# Substitutions in a nanobody directed at an actinomycete dehydrogenase

A protein surface where a helix lies beside a β-strand poses a mixed chemical problem. Charged side chains, aliphatic side chains and exposed backbone sit close together, and a binder must cover the nonpolar groups while compensating the polar ones for the water they lose. The site considered here belongs to an Actinomycetes protein annotated as a dehydrogenase with different specificities.

The target sequence, possibly a single domain, was: MATHTLQGKNVLVAAGGKNLGGLVSRQAAEAGANVAIHYNSESSRPEAEDTLKAVEAAGSQGVLLSGT

The starting nanobody (VHH) was: QVQLVESGGGLVRPGGSLRLSCAASGSDFDIANFGWYRQAPGKQRELVARINRLGYPNYADSVKGRFTISRDNAKNAVYLQMNSLKPEDTAVYYCNAQLAYDFMDEYWGQGTQVTVSS

Residues are numbered sequentially along each chain, without an antibody numbering scheme. Every structure and binding verdict below came from computation, not experiment.

In the starting model, the nanobody's first two complementarity-determining loops, CDR1 and CDR2, met the target between helical Glu56 and strand residue Gln61, while CDR3 lay against target Leu64 and Leu65. Each mutant was compared with the baseline, meaning the best design at that point.

## Leucine 54 to phenylalanine

Leu54 in CDR2 rested against Glu56 and Ala57 of the target helix. The substitution greatly weakened predicted affinity. No reliable pose emerged, so contacts could not explain the loss, although a rigid ring may have fitted poorly where the smaller leucine had sat.

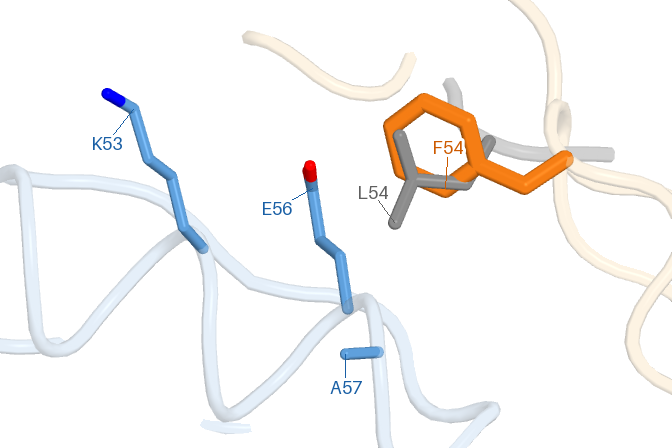
Leucine 54 to phenylalanine, with the old side chain in gray, the new in orange, and target Lys53, Glu56 and Ala57 in blue. These views use one predicted model apiece and draw its polar contacts as dashes; a bond that most other predictions lack is treated as absent in the text.

## Asparagine 33 to tyrosine

Asn33 in CDR1 lay against target Gln61. Tyrosine was predicted to render the nanobody less potent at binding than the baseline. The mutant could not be placed with confidence, perhaps because a phenol ring was too large to replace a compact amide beside the strand.

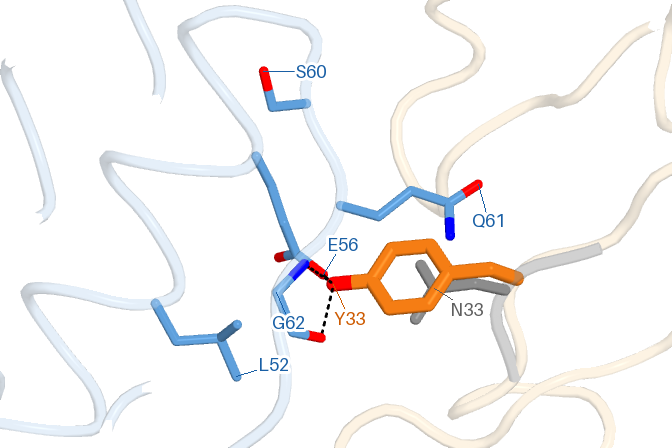
Asparagine 33 to tyrosine, near target Glu56, Ser60, Gln61 and Gly62.

## Arginine 53 to glycine

Arg53 in CDR2 formed a salt bridge with target Glu56. As modelled, the glycine mutant probably bound far less strongly, and its position on the target was uncertain. Glycine removed the positive partner for the helix carboxylate and may also have loosened the loop.

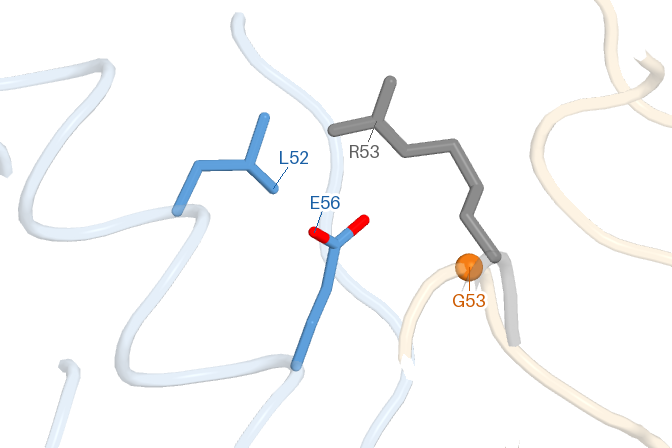
Arginine 53 to glycine, overlaid on the earlier pose with target Leu52 and Glu56.

## Aspartate 102 to glutamate

Asp102 in CDR3 made a salt bridge to target Arg45, a hydrogen bond to Tyr39 and a backbone hydrogen bond to Leu64. The computed verdict on glutamate was neutral, and aspartate stayed. Glu102 only grazed target Val63, Leu64 and Leu65, suggesting that the original bonds contributed less than their appearance implied.

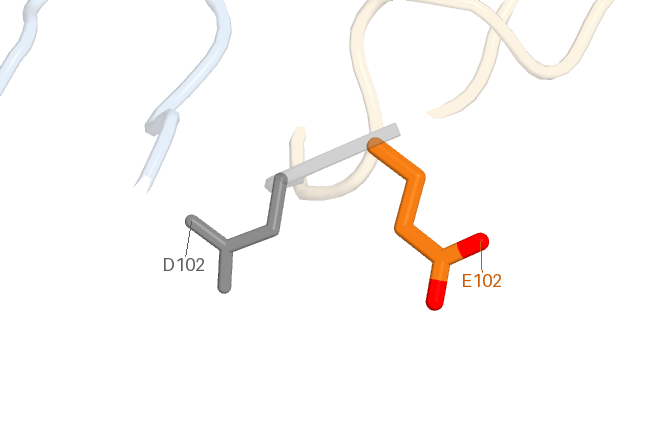
Aspartate 102 to glutamate, with the earlier binder overlaid on the new pose.

## Phenylalanine 103 to isoleucine

Phe103 in CDR3 made only marginal contact with target Leu64. With isoleucine, predicted affinity improved greatly, and this mutant became the baseline. Ile103 packed against target Val63 and Leu65 and formed a backbone hydrogen bond with Leu64, although binder Gln98 lost its hydrogen bond to target Gln61. Alternate side chains of a strand point the same way, so Val63 and Leu65 offered a shared hydrophobic patch. A branched aliphatic residue plausibly fitted it while letting the backbones pair.

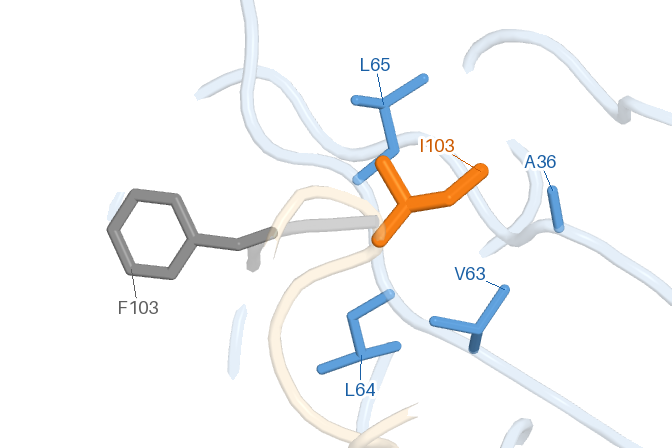
Phenylalanine 103 to isoleucine, with target Ala36, Val63, Leu64 and Leu65.

## Alanine 100 to tyrosine

Ala100 in CDR3 shared a backbone hydrogen bond with target Leu64. The tyrosine mutant was a weaker predicted binder than the new baseline. Tyr100 kept that bond and packed against target Leu52 and Leu64, but binder Tyr101 lost its contacts with target Glu49 and Leu52. The added ring appeared to displace a more useful neighbour.

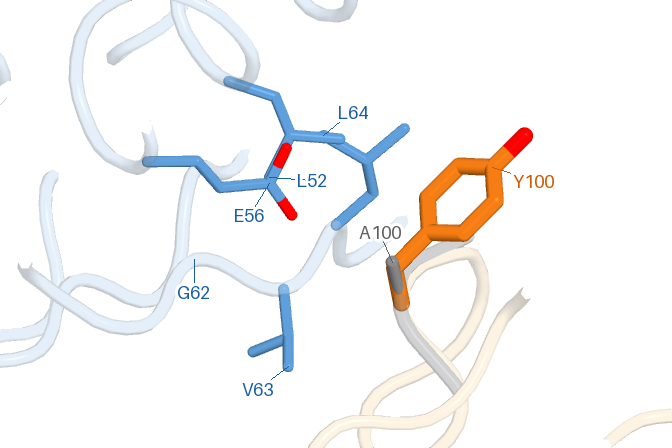
Alanine 100 to tyrosine, beside target Leu52, Glu56, Val63 and Leu64.

## Arginine 50 to asparagine

Arg50 in CDR2 was hydrogen-bonded to target Asn10. Asparagine left predicted affinity essentially as it was and was not retained. Asn50 instead touched and hydrogen-bonded to target Gln61. Binder Tyr56 gained contact with target Ala57, and binder Asn58 bonded to the backbone of target Gly59, while binder Asn52 lost its packing against target Ser60. These changes may have cancelled out.

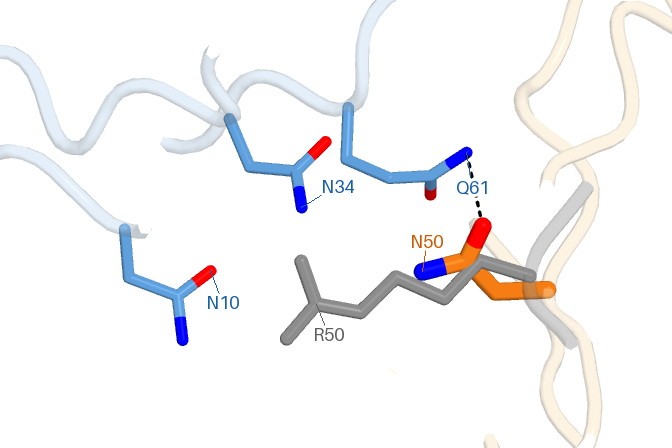
Arginine 50 to asparagine, with target Asn10, Asn34 and Gln61.

## Tyrosine 56 to alanine

Tyr56 in CDR2 leaned on Gly59 in a target loop. Alanine was expected to leave the nanobody about equally potent at binding, and the baseline stood. Ala56 still reached Gly59, which suggested that the aromatic ring added little.

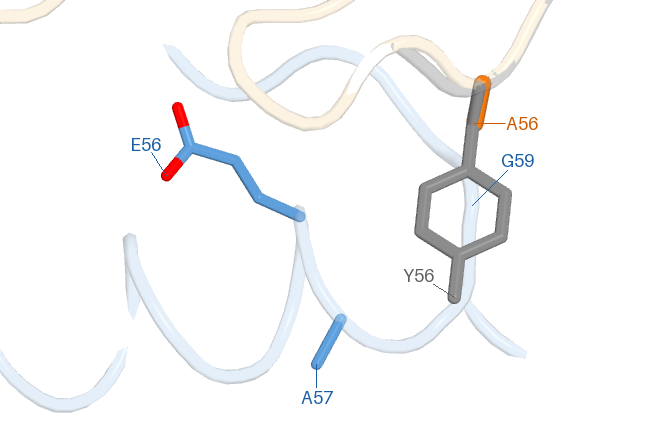
Tyrosine 56 to alanine, near target Glu56, Ala57 and Gly59.

## Glutamine 98 to lysine

Gln98 in CDR3 packed against target Val63. By prediction, the lysine mutant bound much less strongly. Lys98 found no stable partner, and although binder Tyr101 gained contact with target Leu64, binder Asn33, Arg50 and Asn52 lost interactions with target Gly62, Asn10 and Ser60, respectively. An unpaired charge beside nonpolar valine may have unsettled the wider interface.

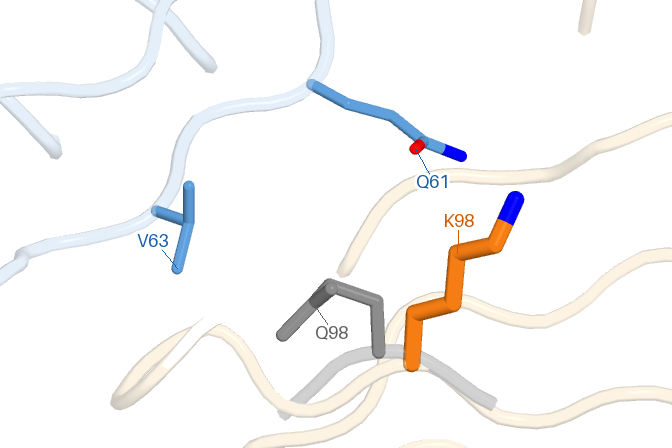
Glutamine 98 to lysine, with target Gln61 and Val63.

## Arginine 50 to glutamine

Binder Arg50, still hydrogen-bonded to target Asn10, was next replaced by glutamine. The computed verdict was a gain, and Gln50 joined Ile103 in the baseline. It formed a hydrogen bond with target Asn34, while binder Asn58 gained bonds to target Gln7 and the Gly59 backbone. Since asparagine had been neutral, removing the charge seemed insufficient, and glutamine's extra methylene probably positioned the amide better.

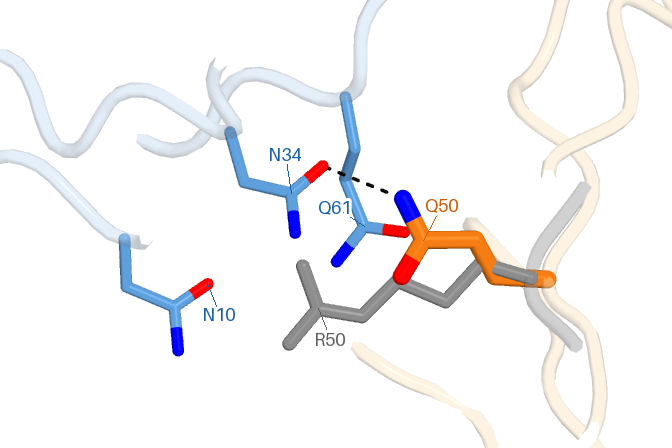
Arginine 50 to glutamine, with target Asn10, Asn34 and Gln61.

## Isoleucine 103 to leucine

Binder Ile103 covered target Val63 and Leu65 and paired with the Leu64 backbone. With leucine, predicted affinity held steady, so isoleucine remained. Leu103 reproduced these interactions, although binder Tyr101 lost contact with target Glu49. The patch apparently accepted either branching pattern in an aliphatic side chain of this size.

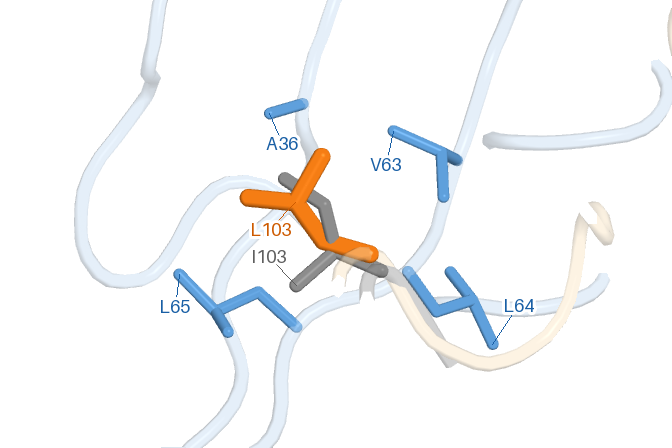
Isoleucine 103 to leucine, beside target Ala36, Val63, Leu64 and Leu65.

## Tyrosine 101 to valine

Tyr101 in CDR3 lay against Glu49 and Leu52 of the target helix. The valine mutant was modelled as a far weaker binder than the baseline. Val101 merely brushed target Arg45 and Leu64, and binder Ile103 lost its backbone bond to Leu64. New contacts from binder Asn33 and Asn52 to target Gln61 did not compensate. Valine was probably too short to reach the helix and brace CDR3 along the strand.

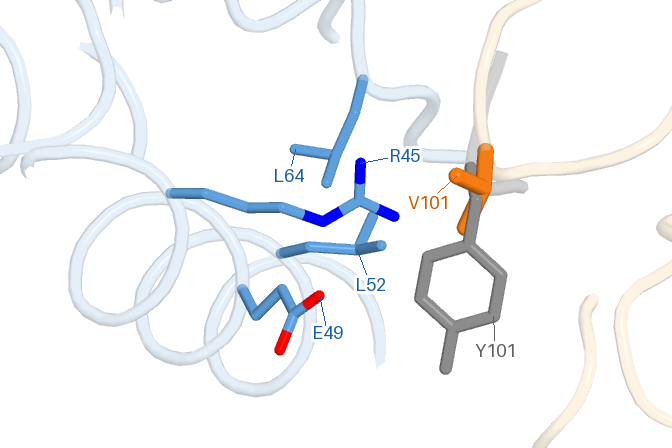
Tyrosine 101 to valine, with target Arg45, Glu49, Leu52 and Leu64.

## Leucine 99 to methionine

Leu99 in CDR3 scarcely reached target Val63. Methionine left computed affinity about the same and was not carried forward. Its contact with Val63 was equally slight, consistent with a peripheral position that tolerated either hydrophobic residue.

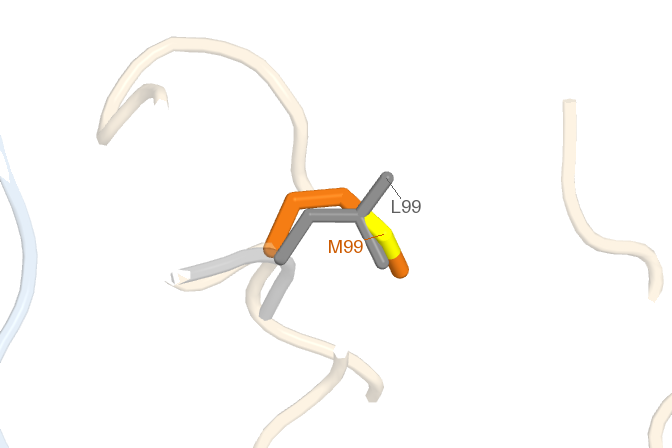
Leucine 99 to methionine in the binder.

## Asparagine 33 to aspartate

In this baseline, binder Asn33 touched target Gln61 and hydrogen-bonded to the Gly62 backbone. Aspartate was predicted to make the nanobody far less potent at binding, and no dependable pose was obtained. Although similar in shape, aspartate lacks the amide's hydrogen-bond donor, and its charge may have been repelled by nearby target Glu56.

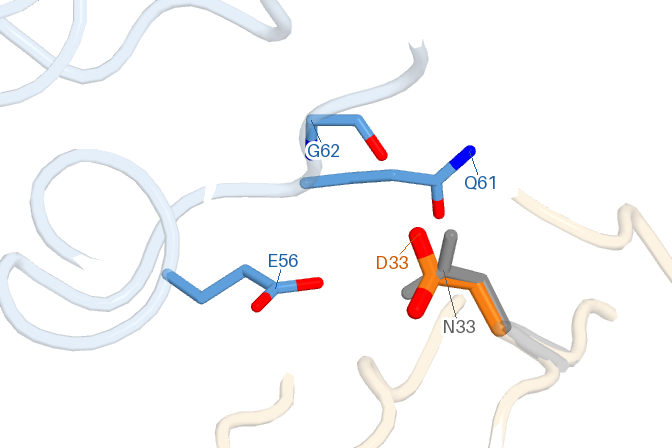
Asparagine 33 to aspartate, overlaid on the earlier pose with target Glu56, Gln61 and Gly62.

## Isoleucine 103 to phenylalanine

This substitution restored the starting residue where binder Ile103 engaged target Val63, Leu64 and Leu65. The mutant was expected to bind much less strongly. Phe103 nevertheless kept the packing and the backbone bond, and binder Asp102 regained its bonds to target Tyr39 and Arg45, while binder Gln98 lost contact with target Val63. The contacts did not readily explain so large a loss, though the ring may have crowded the patch.

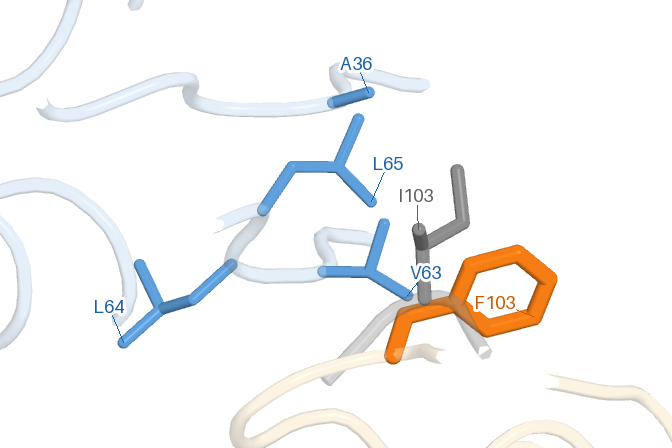
Isoleucine 103 to phenylalanine, with target Ala36, Val63, Leu64 and Leu65.

## Aspartate 102 to histidine

In the baseline, binder Asp102 only skimmed target Val63 and Leu64. The computed verdict on histidine was a large loss. His102 made the same faint contacts, leaving the result unexplained by the interface. Given the earlier tolerance of glutamate, a negative charge may have mattered for loop conformation or longer-range attraction.

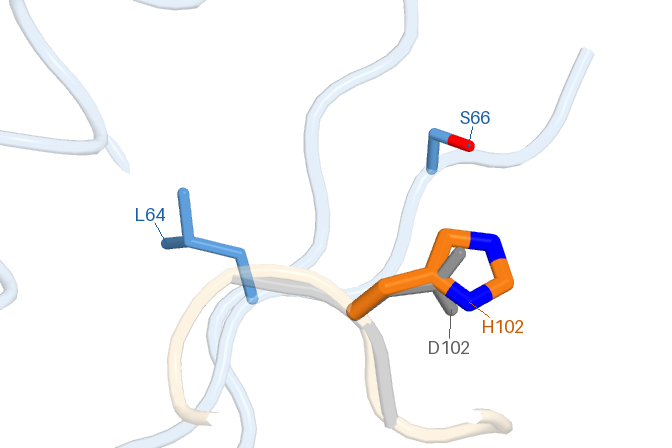
Aspartate 102 to histidine, near target Leu64 and Ser66.

## Glutamine 98 to lysine in the Gln50 background

Lysine again replaced binder Gln98, which still rested on target Val63, this time with Gln50 present. Predicted affinity declined sharply. Lys98 again lacked a steady target contact, but no other interactions were lost, which pointed to a cost at position 98 itself, perhaps from forfeited packing or a poorly solvated charge.

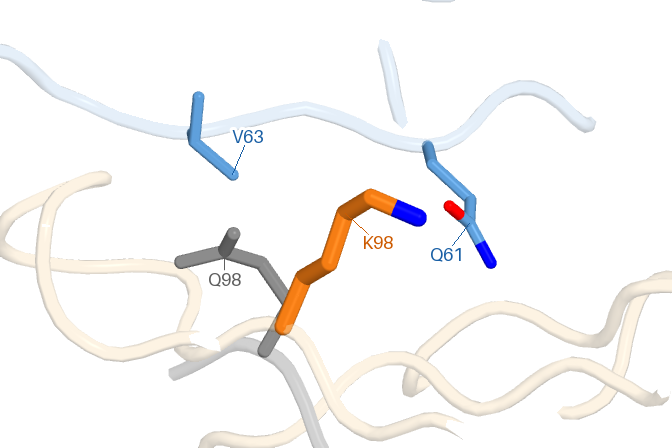
Glutamine 98 to lysine, beside target Gln61 and Val63.

## Asparagine 33 to glycine

Glycine removed the side chain of binder Asn33, which had engaged target Gln61 and the Gly62 backbone. The mutant was a far weaker predicted binder than the baseline and had no well-defined placement on the target. Together with tyrosine and aspartate, this result suggested that the position depended on a small, neutral side chain able to donate a hydrogen bond.

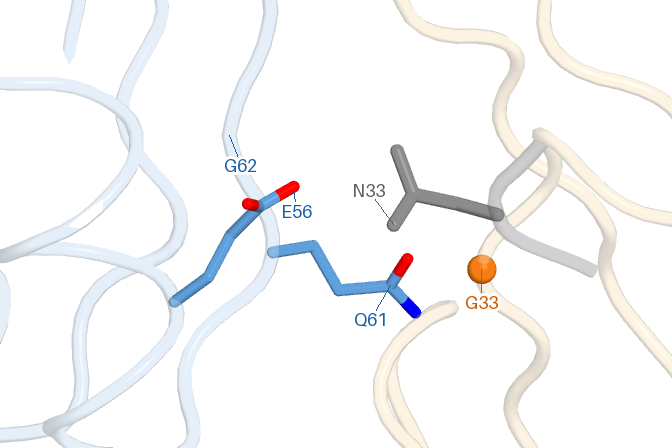
Asparagine 33 to glycine, with target Glu56, Gln61 and Gly62.

## Arginine 50 to glutamine with phenylalanine 103 to isoleucine

The best design overall carried these two substitutions. It was predicted to bind far better than the starting nanobody, with moderate confidence in the modelled interface.

Its sequence was: QVQLVESGGGLVRPGGSLRLSCAASGSDFDIANFGWYRQAPGKQRELVAQINRLGYPNYADSVKGRFTISRDNAKNAVYLQMNSLKPEDTAVYYCNAQLAYDIMDEYWGQGTQVTVSS

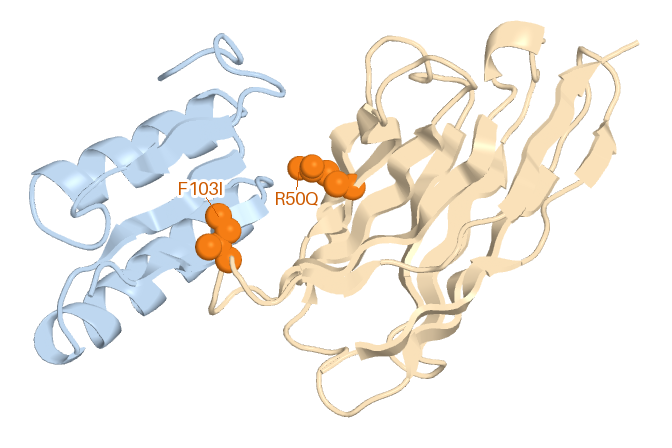
The final complex, with the target in pale blue, the binder in pale orange, and the substituted Gln50 and Ile103 side chains as orange spheres.

The predictions favored a CDR3 that paired with the backbone of target Leu64 through binder positions 100 and 103, with isoleucine or leucine at 103 covering target Val63 and Leu65. They also favored a small residue at 100, the long reach of Tyr101 to the target helix, neutral Gln98 beside target Val63, and an acidic residue at 102. In the other loops, the preferred arrangement placed Asn33 against the target strand, Gln50 within reach of target Asn34, Arg53 opposite target Glu56, and Leu54 on the helix end. Binder positions 56 and 99 tolerated the substitutions tried.

The same predictions argued against aromatic rings at binder positions 33, 54, 100 and 103, glycine at 33 or 53, aspartate at 33, lysine at 98, valine at 101 and histidine at 102. Overall, they favored closely fitted aliphatic packing and well-placed neutral amides over added bulk.